Editing a nanobody against a bacterial YcfA family protein

The target is a bacterial protein of the YcfA family, or possibly one domain of it.

Target sequence: MLLSCLFRKNSFKGINIWETLQNLSIDPMKVKEIISIIEDDGWYLVRIRGSHRQYKHLTKVGLVTIPGKLSDDLAPGTLNNILKQSGLK

Its site spans helical residues K32, I35, S36, E39 and D40, strand residues L45, I48, R53 and Y55, and loop residues G42, G68, K69 and L70. The binder is a 117-residue nanobody.

Starting sequence: QVQLVESGGGLVQAGGSLRLSCAASGIILSDYTTAWYRQDPGKQRALVARIKLSGVTDYDDSVKGRFTISRDNAKNTVHLQMNSLKPEDTAVYYCNARDLDTDEHYWGQGTQVTVSS

The two are predicted to dock like this:
């Protein structure tokens, strides 16, 4: 059972954690998808170094770094870090 | 082999419209940041319009409200609708795709747009 799926849509469903965790393992988020989410929030790409993309925002402080190939599944810990860096969590 | 092929350029009177098209093979454009650039003789290519992975668009100030970039994922094409054309819009227009994994840019051959007064 995977809990990280509960926060993908900014909605909480904590009715059955076991079933929610099973759904997350079936449909993980791709690197391409998180890039689209932060682009929608106004983050713009400033450089690519190796497999790491660095983004800035006109009004938010700091950088968001997105590693991995576009087609890769995004590890839950990496997703959480990106959401924190971008202020979406 | 990546290939971008522009079409739709030509001669048009001021105030008229053109629709540029860019067909891609060897890549899937929805996985790229795609854009239209223009080039004047002796100058570097300058961004005209960009469409990102999310569909968010970006325009040079001189074309806002007149030009619209769009992407057709089913046909693997990107387009530039150019309305209210002015003589200063005369240039060679290039399709561009930026690879977000490698930072490589792919370019088309260019299409001439000429706006007569």
């Amino acid at each position: 059972m995977l809990l990280s799926c509960l926060f993908r849509k900014n909605s909480f469903k904590g009715i059955n954690i076991w079933e929610t965790l099973q759904n997350l393992s079936i449909d993980p988020m791709k690197v391409k998808e998180i890039i689209s989410i932060i682009e929608d929030d106004g983050w713009y790409l400033v450089r690519i170094r190796g497999s790491h993309r660095q983004y800035k925002h006109l009004t938010k402080v700091g950088l968001v770094t997105i590693p991995g190939k576009l087609s890769d599944d995004l590890a839950p810990g990496t997703l959480n870090n990106i959401l924190k860096q971008s202020g979406l969590k | 082999q990546v290939q971008l092929v522009e079409s739709g350029g030509g001669l048009v009177q001021a105030g008229g419209s053109l629709r540029l098209s860019c067909a891609a093979s060897g890549i899937i454009l929805s996985d790229y940041t795609t854009a239209w650039y223009r080039q004047d003789p002796g100058k570097q290519r300058a961004l005209v319009a960009r469409i990102k992975l999310s569909g968010v668009t970006d325009y040079d100030d001189s074309v806002k409200g007149r030009f619209t970039i769009s992407r057709d994922n089913a046909k693997n094409t990107v387009h530039l609708q150019m309305n209210s054309l002015k003589p200063e819009d005369t240039a060679v227009y290039y399709c561009n795709a930026r690879d977000l994994d490698t930072d490589e840019h792919y370019w088309g051959q260019g299409t001439q747009v000429t706006v007569s007064s």

Numbering runs sequentially along each chain, rather than by an antibody scheme. Every structure and binding outcome here is computed, not measured. Each round makes one edit to the incumbent, the best design so far, and compares the two.

1. Problem: How would D103W change the binder's predicted engagement with the target? Solution: It weakens it greatly. In the binder's CDR3 loop, D103 rests against target I48. Tryptophan might seem a natural partner for isoleucine, but the variant has no reliable pose, perhaps because the big ring does not fit.

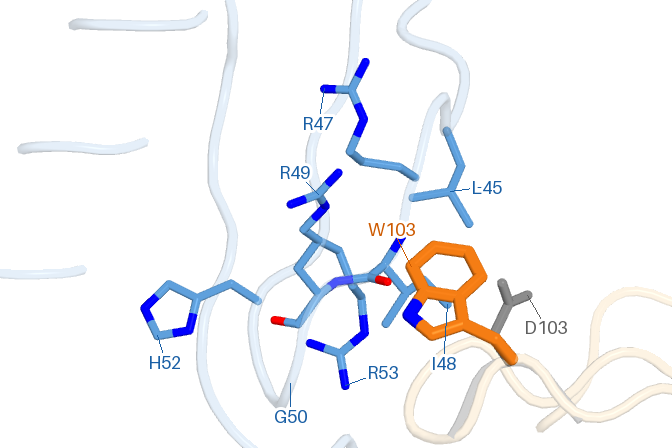
D103W overlaid on the earlier pose near target I48 and R53, with the old side chain gray, the new one orange and target residues blue. Dashes in these pictures mark polar contacts in a single prediction; the discussion ignores those that don't recur across predictions.

2. Problem: Is the L100R variant predicted to bind more tightly or more loosely than the incumbent? Solution: More loosely. L100, in CDR3, lies against target L70 and hydrogen-bonds through its backbone to target R53. With arginine, the binder's placement becomes uncertain. A positive charge beside R53 is a plausible cause.

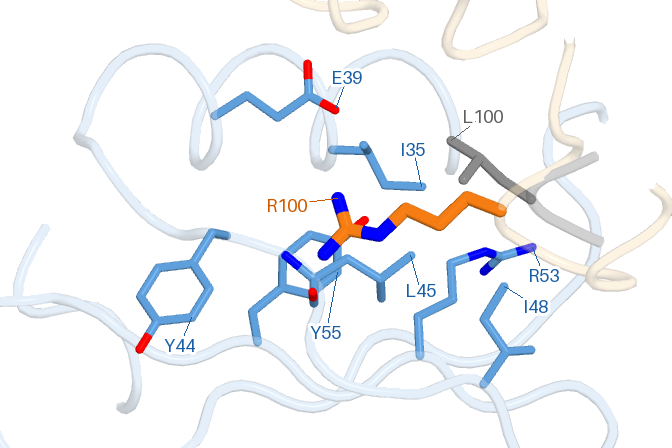
L100R overlaid on the earlier pose, with target I35, E39, R53 and Y55.

3. Problem: Is the computed effect of S54T on affinity enhancing, neutral or detrimental? Solution: Strongly detrimental. S54, in CDR2, nestles against target S36 and hydrogen-bonds to E39 and D40. Threonine keeps the hydroxyl, yet no convincing complex emerges, suggesting that its extra methyl group crowds a tight spot.

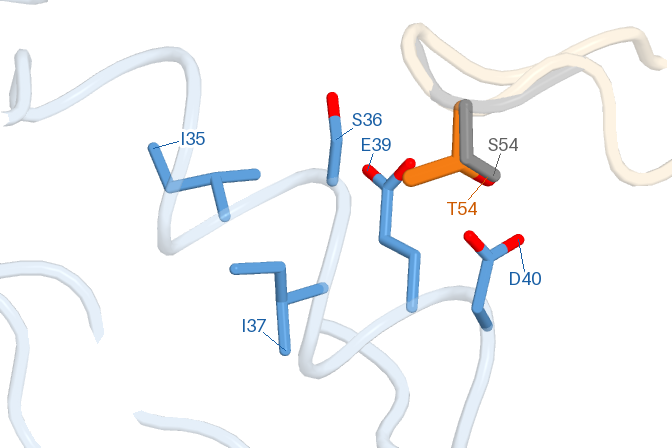
S54T overlaid on the earlier pose, with target S36, E39 and D40.

4. Problem: If the binder carried R98L, would its modelled binding get stronger? Solution: No, it would weaken sharply. R98, in CDR3, only grazes target L45, and the leucine variant has no dependable pose. So light a contact does not explain so large a loss.

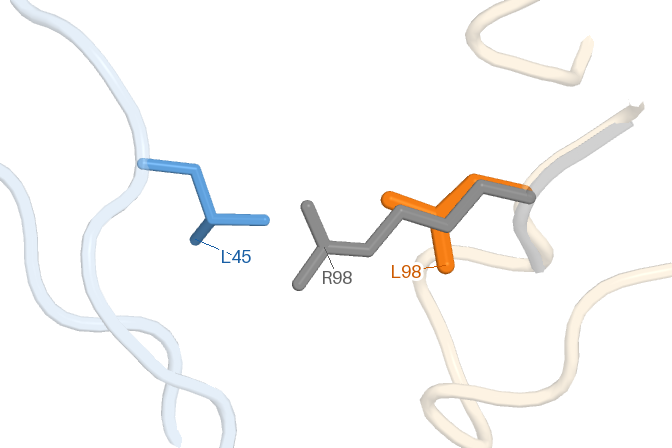
R98L beside target L45.

5. Problem: Is predicted binding diminished in the V56K variant? Solution: No, it is enhanced, and this becomes the incumbent. V56, in CDR2, just brushes target E39 and D40. Lysine lies against D40 and hydrogen-bonds to its backbone, while binder L53 gains contact with target K32. A long, positive side chain probably suits this acidic patch.

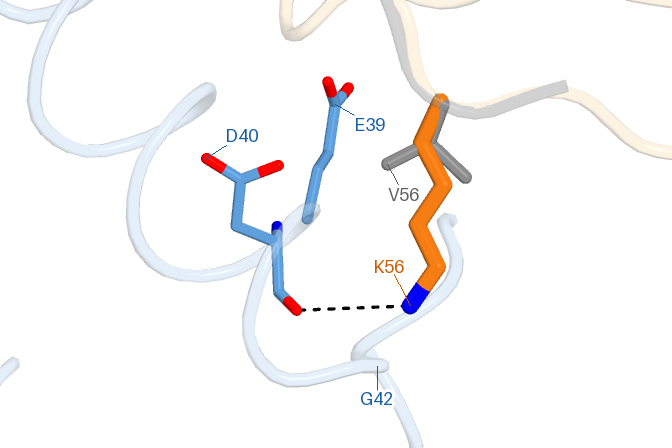
V56K with target E39, D40 and G42.

6. Problem: Is D103E predicted to be better, worse or the same for binding? Solution: Much worse, so the V56K design stays. Glutamate keeps the charge of the aspartate beside target I48 and adds one carbon, yet the pose becomes unreliable. Together with the tryptophan result, this suggests little tolerance for anything larger.

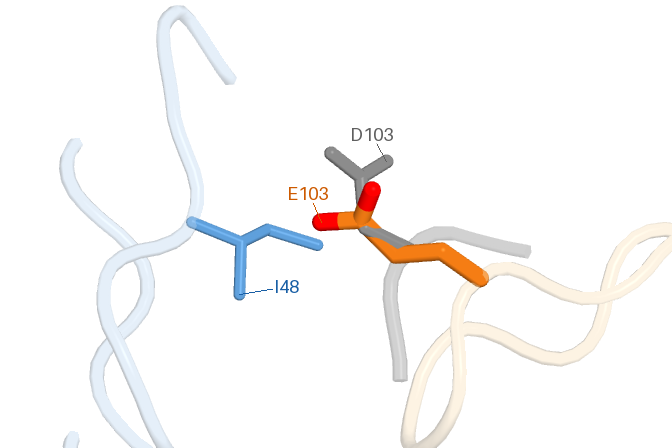
D103E beside target I48.

7. Problem: What does T34N do to predicted engagement? Solution: It weakens it substantially. Neither side chain at this CDR1 position touches the target consistently. Binder S54 gains packing against target D40 but loses a hydrogen bond to E39, so the effect may be indirect, through the positioning of the loops.

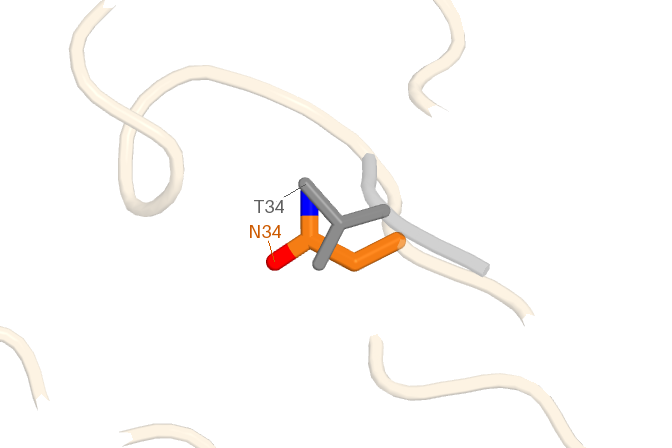
T34N, with no target residue close enough to draw.

8. Problem: Does K52L make the modelled binding tighter or looser? Solution: Neither; it binds about as well, and the edit is not kept. Lysine and leucine at this CDR2 position both lean on target E39, so the positive charge seems dispensable. Binder S54 gains a hydrogen bond to target D40, and binder R98 contacts target L45 and the V46 backbone, without net benefit.

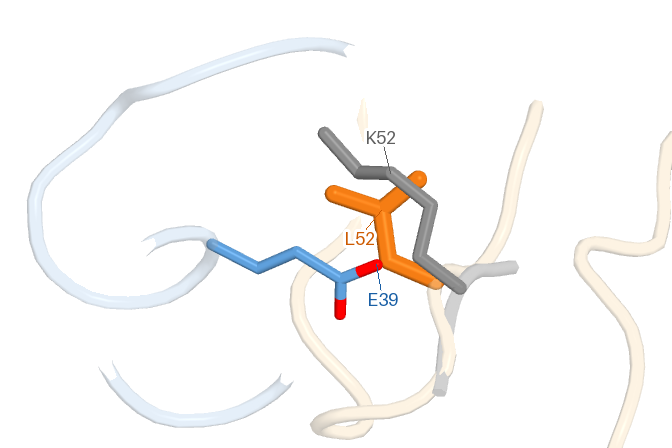
K52L beside target E39.

9. Problem: How should we classify the predicted effect of R98I on affinity? Solution: Severely detrimental. In the incumbent, R98 skims target L45 and I48. Isoleucine looks like a match for those greasy neighbors but, like leucine, yields no trustworthy pose. The position may need a polar group.

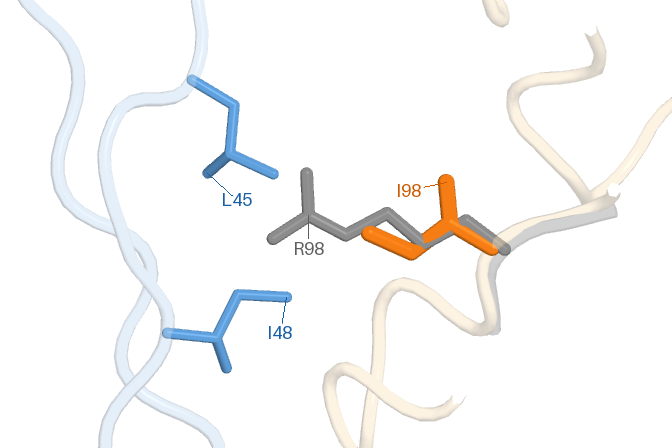
R98I with target L45 and I48.

10. Problem: Would R98H strengthen computed binding? Solution: Yes, and it joins V56K in the incumbent. Histidine touches target L45 and I48 as lightly as arginine does, while binder L53 and L100 lose packing against target K32 and L70, respectively. The contacts do not account for the gain, though histidine fits the idea that polarity matters here.

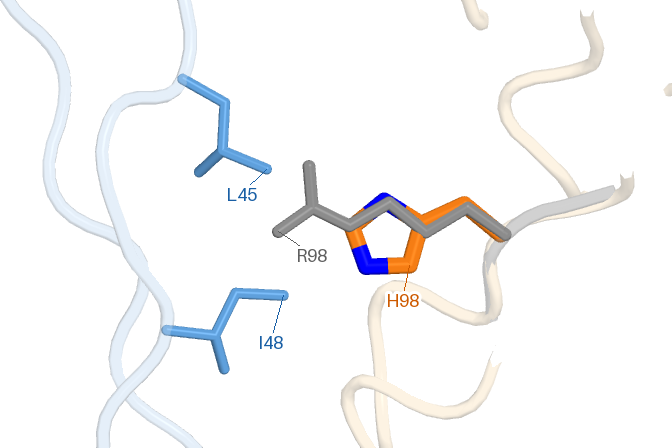
R98H with target L45 and I48.

11. Problem: Does S54G diminish predicted binding? Solution: Yes, greatly. Serine packs against target S36 and E39 and hydrogen-bonds to E39, whereas glycine makes only a backbone hydrogen bond to S36. Added packing by binder K56 on target D40 and binder L100 on target L70 does not compensate. With threonine also disfavored, the spot seems sized for serine.

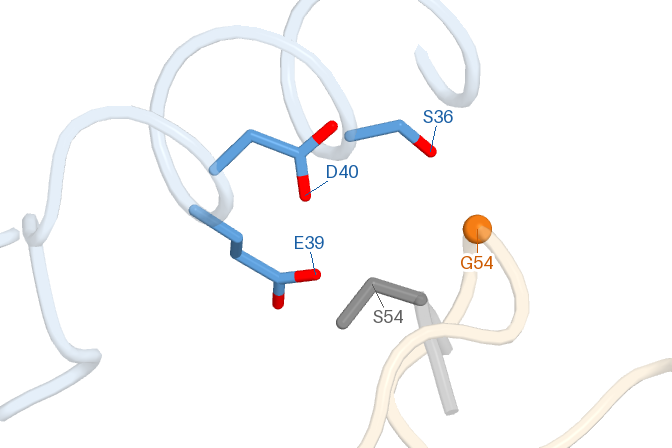
S54G with target S36, E39 and D40.

12. Problem: Made on the V56K+R98H incumbent, is T34N better, worse or the same in predicted binding? Solution: Worse. Position 34 again has no consistent target contact, and binder K56 and L100 actually gain packing against target D40 and L70. The interface offers no explanation, but threonine may support the nanobody's own structure.

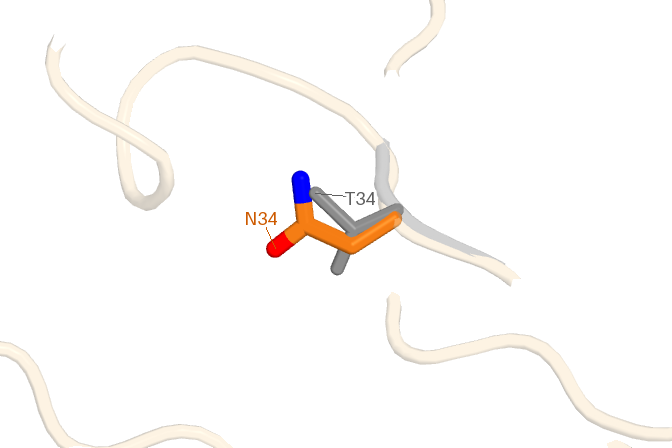
T34N, with no target residue within drawing range.

13. Problem: How would I28T change modelled engagement? Solution: It leaves it about the same, and the incumbent stands. This CDR1 position makes no lasting target contact as isoleucine or threonine. Binder K56 picks up a hydrogen bond to the backbone of target D40, with no clear advantage.

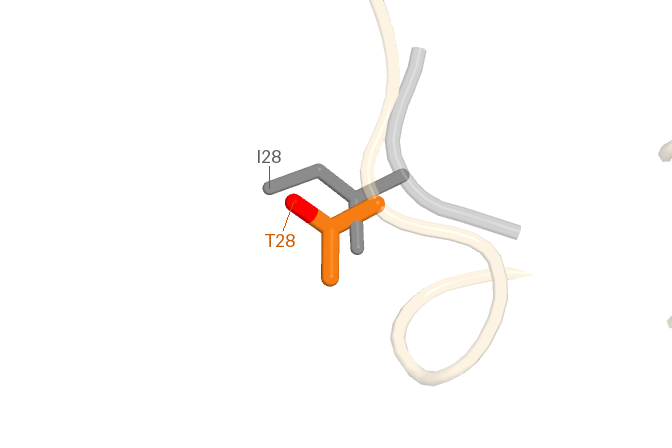
I28T, with no target residue near enough to show.

14. Problem: Is the K52V variant expected to bind more tightly or more loosely? Solution: More tightly, making V56K+R98H+K52V the incumbent. Valine sits against target E39 as lysine does, while binder S54 trades a hydrogen bond to E39 for one to target D40. Since leucine was neutral on an earlier incumbent, valine's compact shape may matter more than the loss of charge.

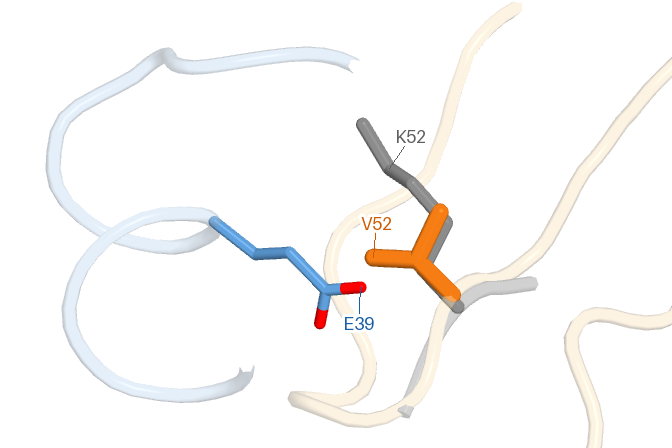
K52V beside target E39.

15. Problem: Is L53V enhancing, neutral or detrimental for predicted affinity? Solution: Highly detrimental. Binder L53, in CDR2, reaches both I35 and L70 on the target, and its backbone hydrogen-bonds to E39. The valine variant cannot be placed with confidence. It is probably too short to span that hydrophobic patch.

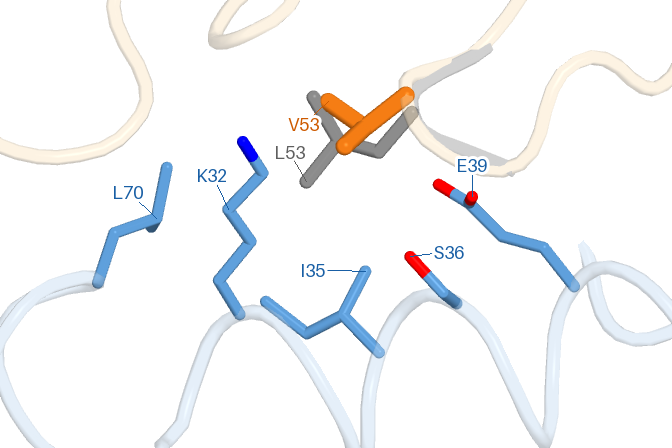
L53V overlaid on the earlier pose, with target I35, E39 and L70.

16. Problem: With H98F, would predicted binding get stronger? Solution: No, it would fall steeply. Phenylalanine keeps a ring where histidine grazes target L45 and I48, but no credible pose results. Like leucine and isoleucine, it lacks side-chain nitrogens, which supports the inference that this position needs polarity.

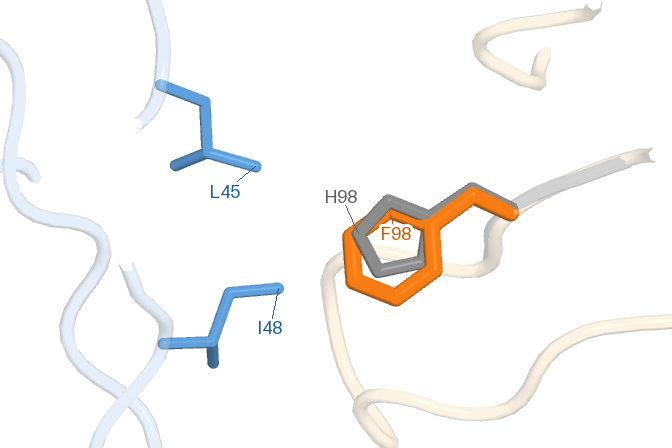
H98F overlaid on the earlier pose, with target L45 and I48.

17. Problem: Is modelled binding diminished by V52Y? Solution: Yes, so valine stays. Tyrosine still rests on target E39, and binder S54 even regains a hydrogen bond to that residue. The contacts reveal no cause, though a bulky ring may fit less comfortably than compact valine.

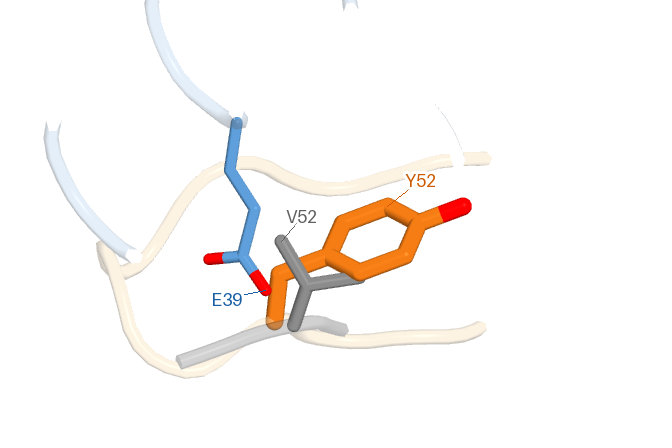
V52Y beside target E39.

18. Problem: Is D101K predicted to be better, worse or the same as the incumbent? Solution: Far worse. D101, in CDR3, forms a salt bridge with target R53, packs against K69 and L70, and hydrogen-bonds to the L70 backbone. Lysine leaves the pose unresolved, probably because it replaces that attraction with repulsion from R53 and K69.

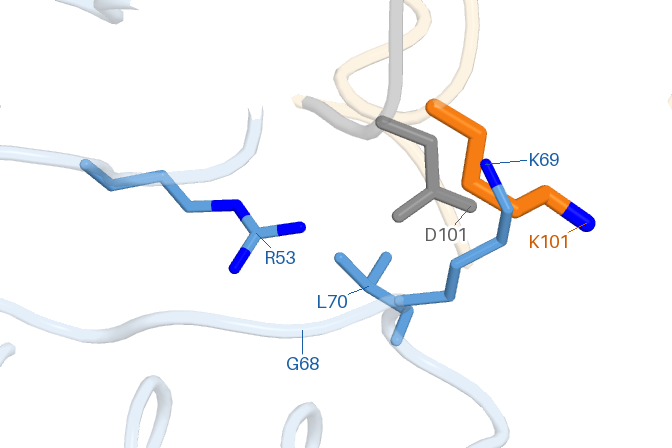
D101K overlaid on the earlier pose, with target R53, G68, K69 and L70.

19. Problem: How would D101V change predicted engagement? Solution: It weakens it drastically, with no reliable pose. Valine brings no positive charge, but it cannot form aspartate's salt bridge to target R53 or its side-chain hydrogen bonds. Losing the carboxylate, which both edits here do, appears to be damaging enough.

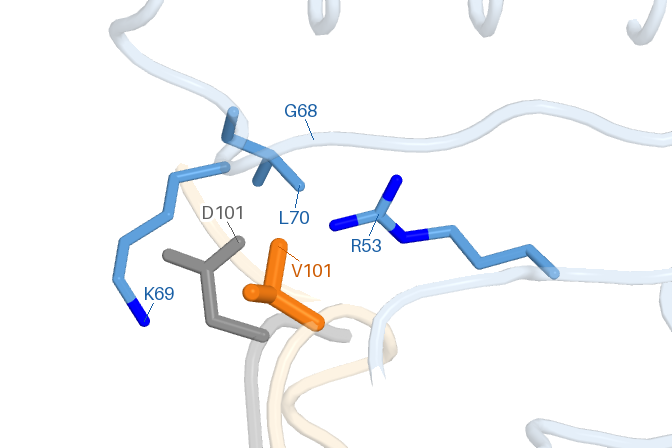
D101V overlaid on the earlier pose, with target R53, G68, K69 and L70.

The best design overall is V56K+R98H+K52V. It is predicted to bind far better than the starting nanobody, with a confidently modelled interface.

Final sequence: QVQLVESGGGLVQAGGSLRLSCAASGIILSDYTTAWYRQDPGKQRALVARIVLSGKTDYDDSVKGRFTISRDNAKNTVHLQMNSLKPEDTAVYYCNAHDLDTDEHYWGQGTQVTVSS

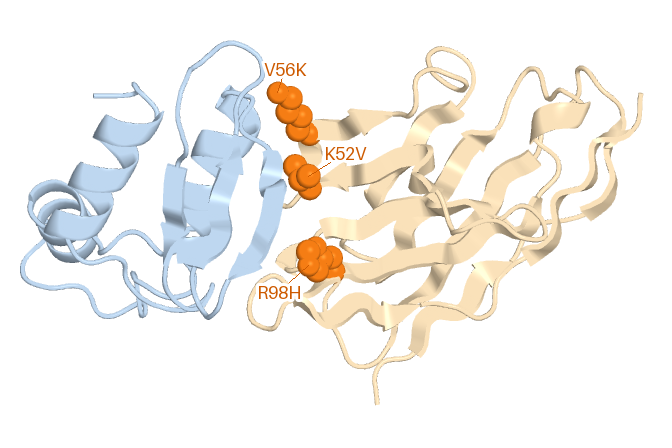
The final complex, with the target pale blue, the binder pale orange and the side chains that differ from the start as orange spheres.

So what does this target want? Along its helix, the predictions favor a closely fitted CDR2: compact valine at binder position 52 against target E39, leucine at 53 spanning target I35 and L70, and serine at 54 hydrogen-bonding to target E39 and D40. Lysine is favored over valine at 56, near this acidic patch, although its contacts come and go between models. Binder D31 keeps a salt bridge to target K32, but no round tests it.

In CDR3, the predictions favor aspartate at 101 to pair with target R53, leucine at 100 with its backbone bonded to that same arginine, and short aspartate at 103 beside target I48. At 98 they prefer polar histidine, despite its hydrophobic neighbors on the target.

They disfavor positive charge at binder positions 100 and 101, loss of the acid at 101, larger side chains at 103 and hydrophobic ones at 98. Tyrosine at 52, valine at 53, and threonine or glycine at 54 are also best avoided, as is asparagine at 34, even though that position makes no steady contact with the target.